# A nanobody against a Bastillevirus membrane-bound protein

A tyrosine sits near the end of this Bastillevirus membrane-bound protein, in a helical stretch that also bears two arginines. The nanobody meets that stretch, another helix and neighboring strands and loops. All structures and binding outcomes here are computed predictions, and none comes from an experiment.

Target: MFTLYTFTYGALCKHDFDDAKSALTFMVAGVDAGDFTPASLWERTPEGSRVVFNRKELRDIYIKS

Starting nanobody: EVQLVESGGGLVQTGDSLRLSCAASGSIFDIDSMAWFRQAPGKQRELVARVFDDGSTRYADFAKVRFTISRDTAKQTVYLQMSSLRPEDTAVYYCAVQWGDDDYWGQGTQVTVSS

Computed backbone of the complex, before any changes:
């Protein structure tokens, strides 16, 4: 389970995905559409939640994509 | 509070060049990125180009060859140099600024390319 956090006009939003690739594809398309700004990507496991990509890392992925 | 003032739009002919400008008033510290979007009638808004505070850029496929985004950080101003304009480039062009968690948008400048 992966959760992408985004900002729209300062409001924090979250989007759930089955895998990281789906989350990143959604992130790139949304930033290109002007729909939001990415905040972070998290993985949720039975053991807990951890940050997969922080804001800077998401920005670098977006630029390369 | 950031205010954006776009300028440089107008009516031009196919093959012409045009330079758009967008100045961010209020001199805010650490603008993360500045971008140009466009929206033609009946179409979804789309990215043209974005420039980040470290100079990194991203272009839409249609813009990669013909358009150049640049940023003057001292003036907090972003430019879009458009070359070899086509009727398909006719749209309202919007400046956008990302500052922290907030996005700011200009009111847009009309670019019309006649055949």
């Amino acid at each position: 389970m992966f959760t992408l956090y985004t900002f729209t006009y300062g409001a924090l939003c979250k989007h759930d995905f089955d895998d990281a690739k789906s989350a990143l594809t959604f992130m790139v398309a949304g930033v290109d559409a002007g729909d939001f700004t990415p905040a972070s990507l998290w993985e949720r496991t039975p053991e807990g939640s951890r940050v997969v990509f922080n804001r800077k890392e998401l920005r670098d992925i977006y630029i390369k994509s | 509070e950031v205010q954006l003032v776009e300028s440089g739009g107008g009516l031009v002919q196919t093959g012409d060049s045009l330079r758009l400008s967008c100045a961010a008033s209020g001199s805010i510290f650490d603008i993360d990125s500045m971008a140009w979007f466009r929206q033609a009638p009946g179409k979804q808004r789309e990215l043209v180009a974005r420039v980040f505070d470290d100079g990194s850029t991203r272009y839409a496929d249609f813009a990669k060859v013909r358009f150049t985004i640049s940023r003057d950080t001292a003036k907090q101003t972003v430019y879009l140099q458009m070359s070899s304009l086509r009727p398909e480039d006719t749209a309202v062009y919007y400046c956008a600024v990302q500052w922290g968690d907030d996005d700011y948008w200009g009111q847009g400048t009309q670019v019309t390319v006649s055949s």

Numbering is sequential along each chain, without an antibody scheme. Each round mutates the incumbent, the best design so far, and is compared with it. Mutations always belong to the binder.

At the start, the binder's CDR2 faces target R59, Y62 and I63, its CDR3 lies by target F7, G10, T37 and R55, and its framework touches target D32 to G34.

## CDR2 and the last helix

What happens with S56R in CDR2 and D103I in CDR3? Predicted affinity is higher, and this design becomes the incumbent. Where serine only grazes target I63, arginine packs against it and forms a salt bridge with target D60. Binder I103 makes only light contacts, and binder D101 loses a backbone hydrogen bond to target G10. The new charge pair is the likeliest benefit, though it is not isolated.

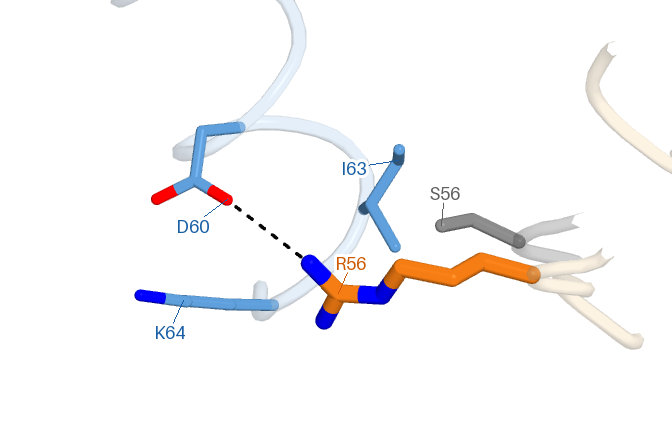
S56R beside target D60, I63 and K64, with the old side chain gray, the new one orange and target residues blue. Throughout, dashed lines are the polar contacts of just the one model drawn; a bond that most other predictions lack is treated as absent in the text.

How do R50V and R58T, both in CDR2, fare? They are predicted to be severely damaging, with no reliable pose. In the incumbent, binder R50 hydrogen-bonds to target Y62 and the V31 backbone. Binder R58 pairs with target D32, packs on Y62, and hydrogen-bonds to Y62 and S65. Short side chains presumably cannot span this network.

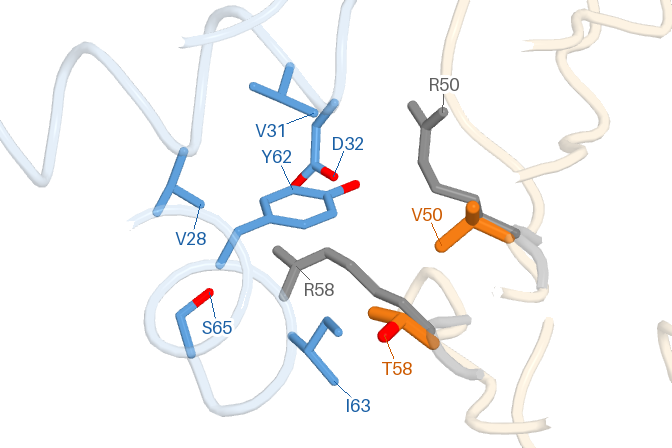
R58T and R50V laid onto the earlier pose, near target V31, D32, Y62 and S65.

What about F52L and R58I in CDR2, with D101Y in CDR3? The variant is far inferior by the score and cannot be placed confidently. Binder F52 normally packs against target R59, Y62 and I63, while binder D101 pairs with target R55. Isoleucine cannot make R58's polar bonds, but any of the three mutations could contribute.

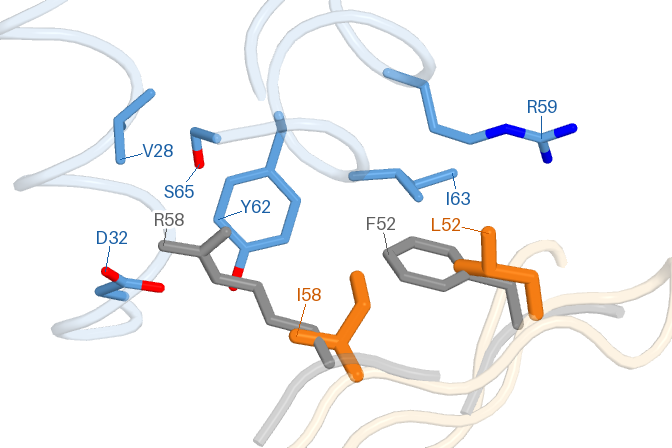
R58I and F52L among target D32, R59, Y62, I63 and S65.

## Charged side chains across the interface

Do R50K and D101S change the prediction? They are predicted to be tolerated, with about the same score, so the incumbent stays. Lysine keeps the charge but only brushes target V31 and Y62. Serine still packs on target F7 but loses the R55 salt bridge, while binder D32 gains one with target R59. Neither the lost hydrogen bonds nor the lost bridge seems essential here.

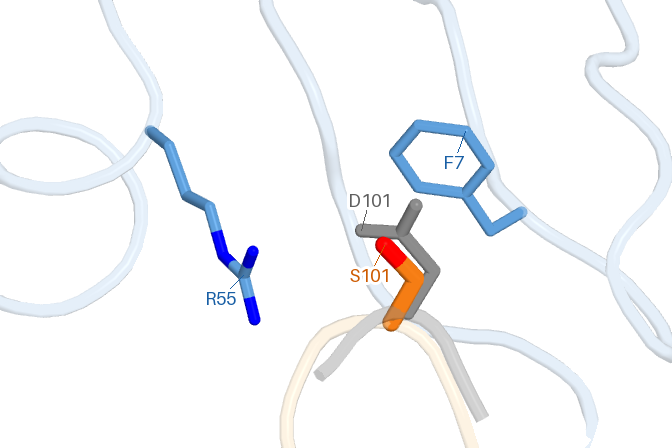
D101S beside target F7 and R55.

Where do D30N in CDR1, R56D and I103T lead? Predicted affinity is lower. Binder position 30 has no steady contact either way, and position 103 stays marginal. Binder D56 still packs on target I63, but a negative charge replaces the partner of target D60, which probably explains the decline.

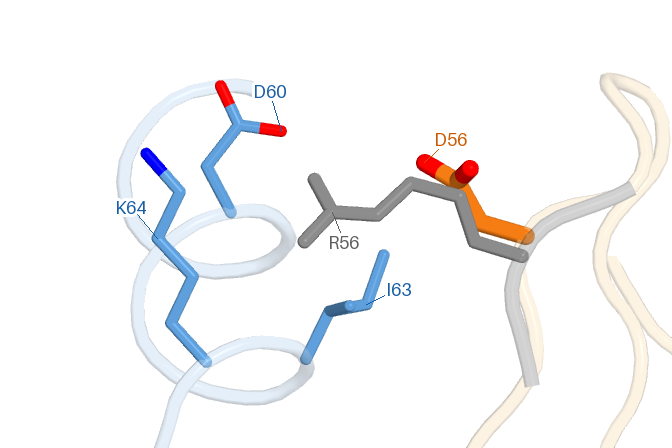
R56D near target D60, I63 and K64.

What follows from D53V in CDR2 plus D101W? The pair is predicted to be highly damaging, leaving the pose uncertain. The aspartates had bridged to target R59 and R55, respectively. Since serine is tolerated at 101, the loss of binder D53 or the bulk of tryptophan is the more plausible cause.

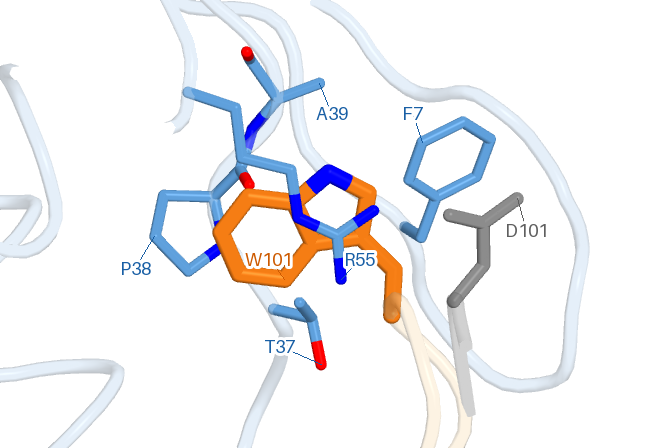
D101W laid onto the earlier pose, near target F7, T37 and R55.

## The aromatic patches

How does F52A fare alongside G100D in CDR3? Predicted affinity is much lower, and no dependable pose emerges. Alanine removes the ring that covers target R59, Y62 and I63. Aspartate replaces a flexible glycine whose backbone bonds to target R55. Either lost packing or an altered loop could be responsible.

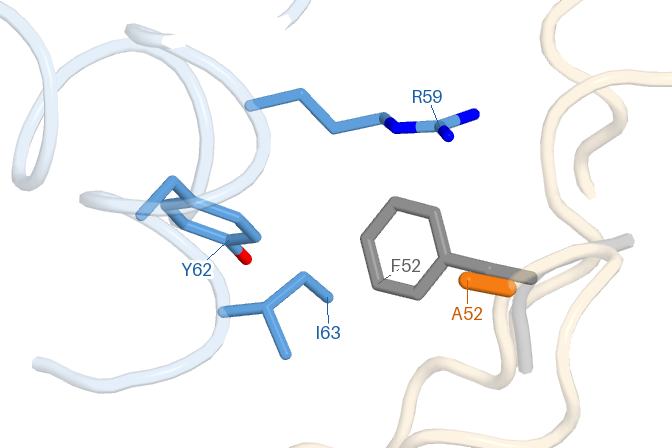
F52A facing target R59, Y62 and I63.

And F52L with D102F in CDR3? This combination is superior by the score and becomes the incumbent. Leucine keeps packing on target R59 and I63 but loses Y62, against which binder R50 now packs. Binder F102 trades a hydrogen bond to the target G10 backbone for packing on Y9 and G10, and binder I103 settles against target T37. The added nonpolar contact plausibly drives the gain. Leucine's acceptability here also shifts suspicion for the third round toward R58I or D101Y.

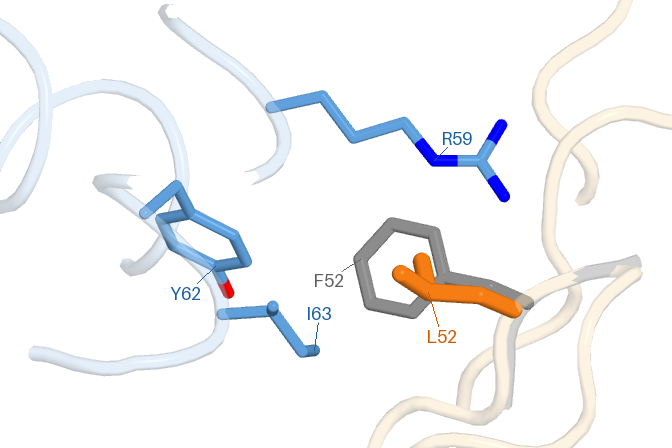
F52L facing target R59, Y62 and I63.

What comes of D54W and R58Q in CDR2, with I103V? The design is far inferior by the score, without a trustworthy pose. Tryptophan cannot replace binder D54's salt bridge to target R59, and valine shortens a side chain packed on target F36 and T37. Glutamine can hydrogen-bond, but lacks the reach and charge that suit arginine to target D32.

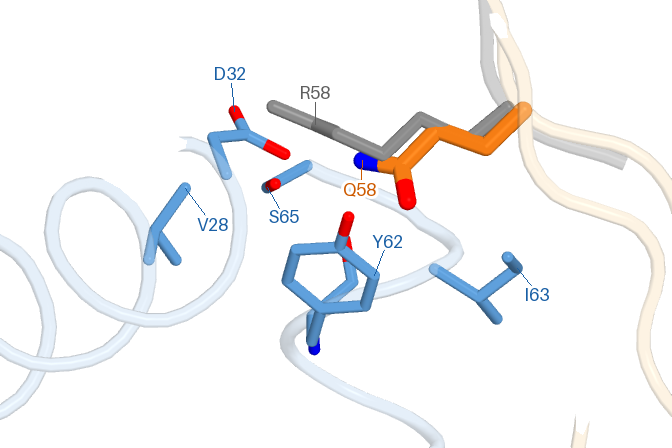
R58Q laid onto the earlier pose, near target D32, Y62 and S65.

What is the effect of L52F with Q98E and G100F in CDR3? The set is predicted to be advantageous and is carried forward. The restored binder F52 regains target Y62, while E98 loses glutamine's contact with target T37. Binder F100 packs on target F7 and R55, and its backbone bonds to T37 instead of R55. Target R55 switches its salt bridge from binder D101 to binder D32, and D101 regains its backbone bond to target G10. Added aromatic packing probably outweighs small losses at binder F102 and I103, though credit cannot be divided.

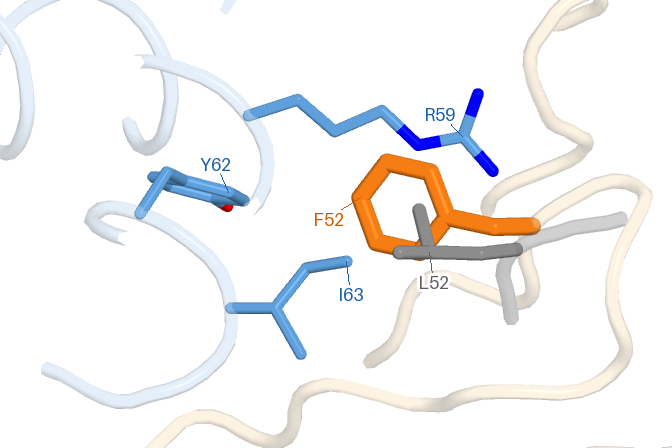
L52F against target R59, Y62 and I63.

How does the design respond to R50D, F52V and F100R? Predicted affinity falls steeply, and the pose is unreliable. Two packing rings disappear, and the charge at binder position 50 reverses. Arginine at 100 would also sit near target R55, where repulsion is plausible.

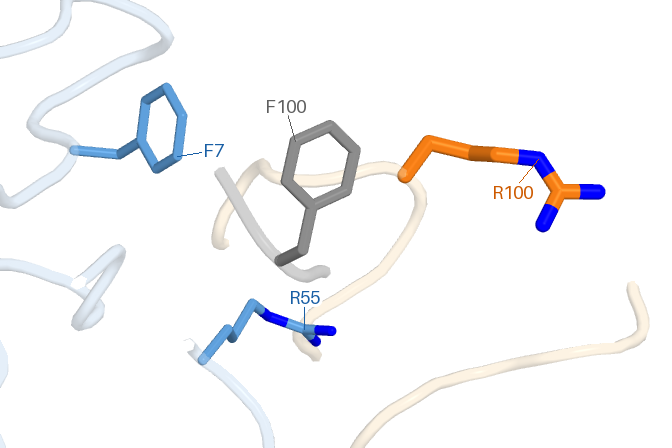
F100R laid onto the earlier pose, near target F7 and R55.

## Around the target's arginines and Y62

What do D53F and R58I do together? They are predicted to be very damaging, and the binder has no convincing placement. Hydrophobic side chains replace the partners of target R59 and D32, probably leaving those charges poorly satisfied.

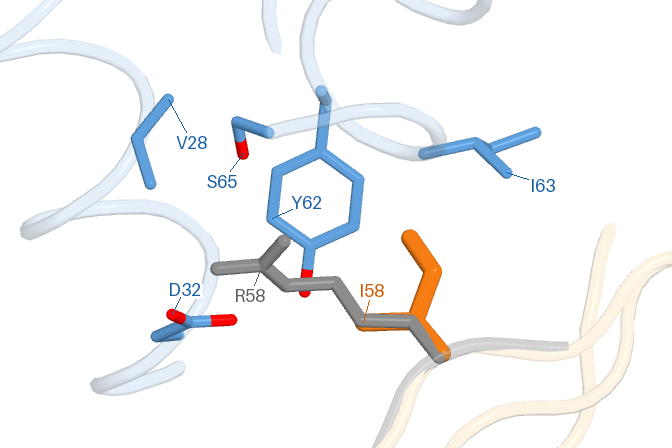
R58I laid onto the earlier pose, near target D32, Y62 and S65.

What about D32N in CDR1, with D53T and R58L? Predicted affinity is far lower, again without a credible pose. The original residues form salt bridges to target R55, R59 and D32, respectively. Asparagine and threonine remain polar, but none of the replacements can supply a charge.

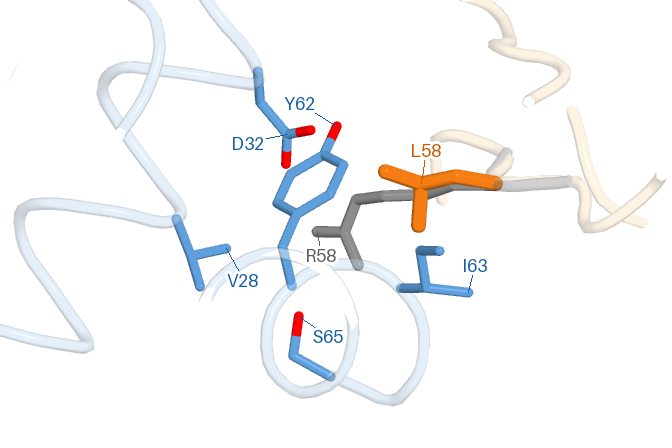
R58L laid onto the earlier pose, near target D32, Y62 and S65.

How do R50L, T57S in CDR2, and D101E compare? They are markedly inferior by the score. Leucine loses binder R50's hydrogen bonds and only skims target Y62. Position 57 remains peripheral, and binder E101 keeps its contact with target F7 and backbone bond to G10. Binder D54 loses target R59 and binder F100 loses target F7, although binder E98 gains a bridge to target R55. Given the earlier tolerance of lysine, position 50 may need a long, positive side chain.

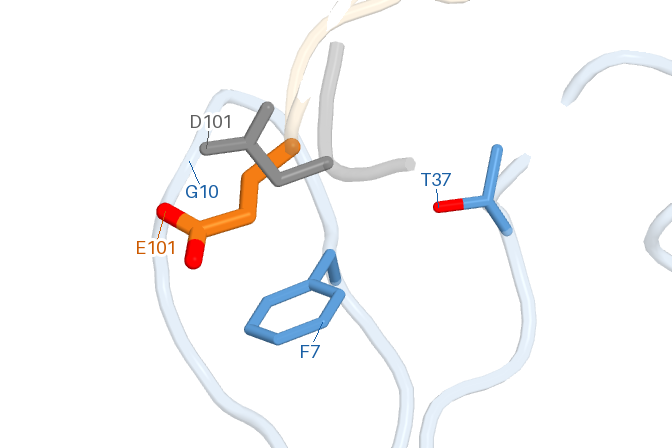
D101E beside target F7, G10 and T37.

What results from R58L, F100Q and D101Y? The trio is predicted to be strongly damaging. Binder L58 packs on target Y62 and I63 but makes none of arginine's polar bonds, and binder R50 loses Y62. Binder Q100 has no steady contact. Binder Y101 takes over packing on target F7 and R55 but loses the G10 backbone bond. New packing apparently cannot compensate for the lost polar network.

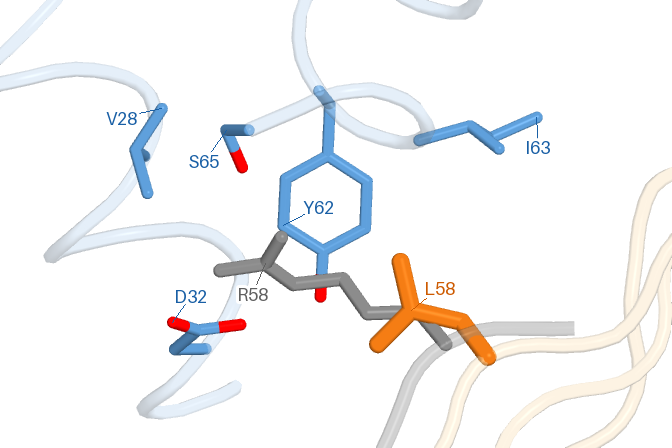
R58L near target D32, Y62, I63 and S65.

Where do R50G, D54H and F100Y leave the design? Predicted affinity is much lower. Binder G50 and H54 make no steady contacts, and binder D53 also loses its bridge to target R59. Binder Y100 only grazes target R55 and no longer packs on F7. This could reflect either its added hydroxyl or the disruption in CDR2.

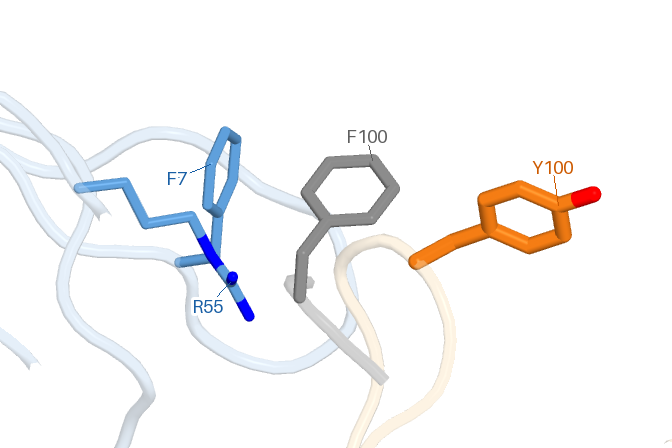
F100Y near target F7 and R55.

What happens with D32N and D53K? The variant is far inferior by the score. Binder N32 loses the bridge to target R55, and binder K53 finds no steady partner. Target R59 also loses binder D54 and F52, and a new bridge from binder E98 does not rescue the design. Removing two negative charges and adding a positive one probably suits this arginine pair poorly.

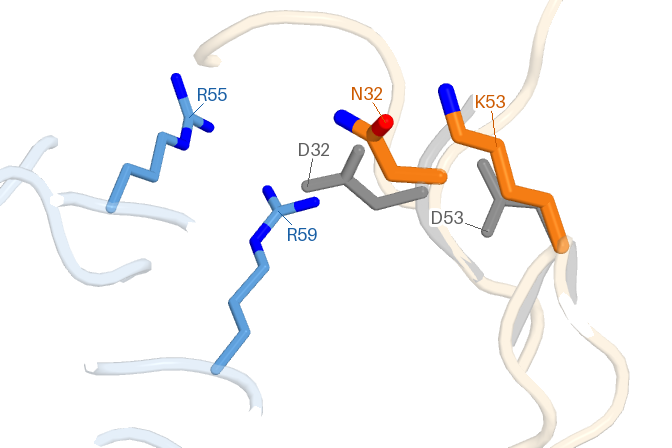
D32N and D53K near target R55 and R59.

## The whole interface

The best design is the tenth round's, carrying S56R, Q98E, G100F, D102F and D103I. It is far superior to the start by the score, with a confidently predicted interface.

Final nanobody: EVQLVESGGGLVQTGDSLRLSCAASGSIFDIDSMAWFRQAPGKQRELVARVFDDGRTRYADFAKVRFTISRDTAKQTVYLQMSSLRPEDTAVYYCAVEWFDFIYWGQGTQVTVSS

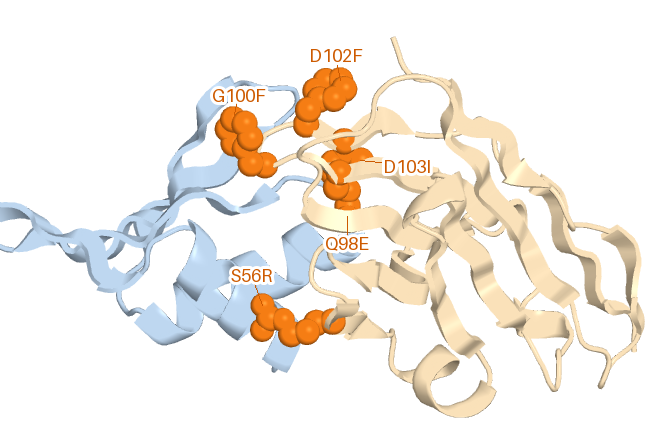
The final complex, with the target pale blue, the binder pale orange and side chains that differ from the start as orange spheres.

Because mutations come in groups, individual preferences remain inferences. The predictions favor arginine at binder position 58, linking target D32, Y62 and S65; every variant replacing it fares far worse. They favor arginine or lysine at 50, arginine at 56 opposite target D60, and aspartates at binder 32, 53 and 54 facing target R55 and R59.

For packing, they favor phenylalanine or leucine at binder 52 against the last helix, and phenylalanines at 100 and 102 against target F7, R55 and Y9. Isoleucine suits 103, and aspartate or serine suits 101. The framework contacts with target D32 to D35 go untested.

The predictions argue against stripping CDR2 of its charges, placing like charges opposite target R55, R59 or D60, shrinking binder position 52 below leucine, and putting bulky rings at 101.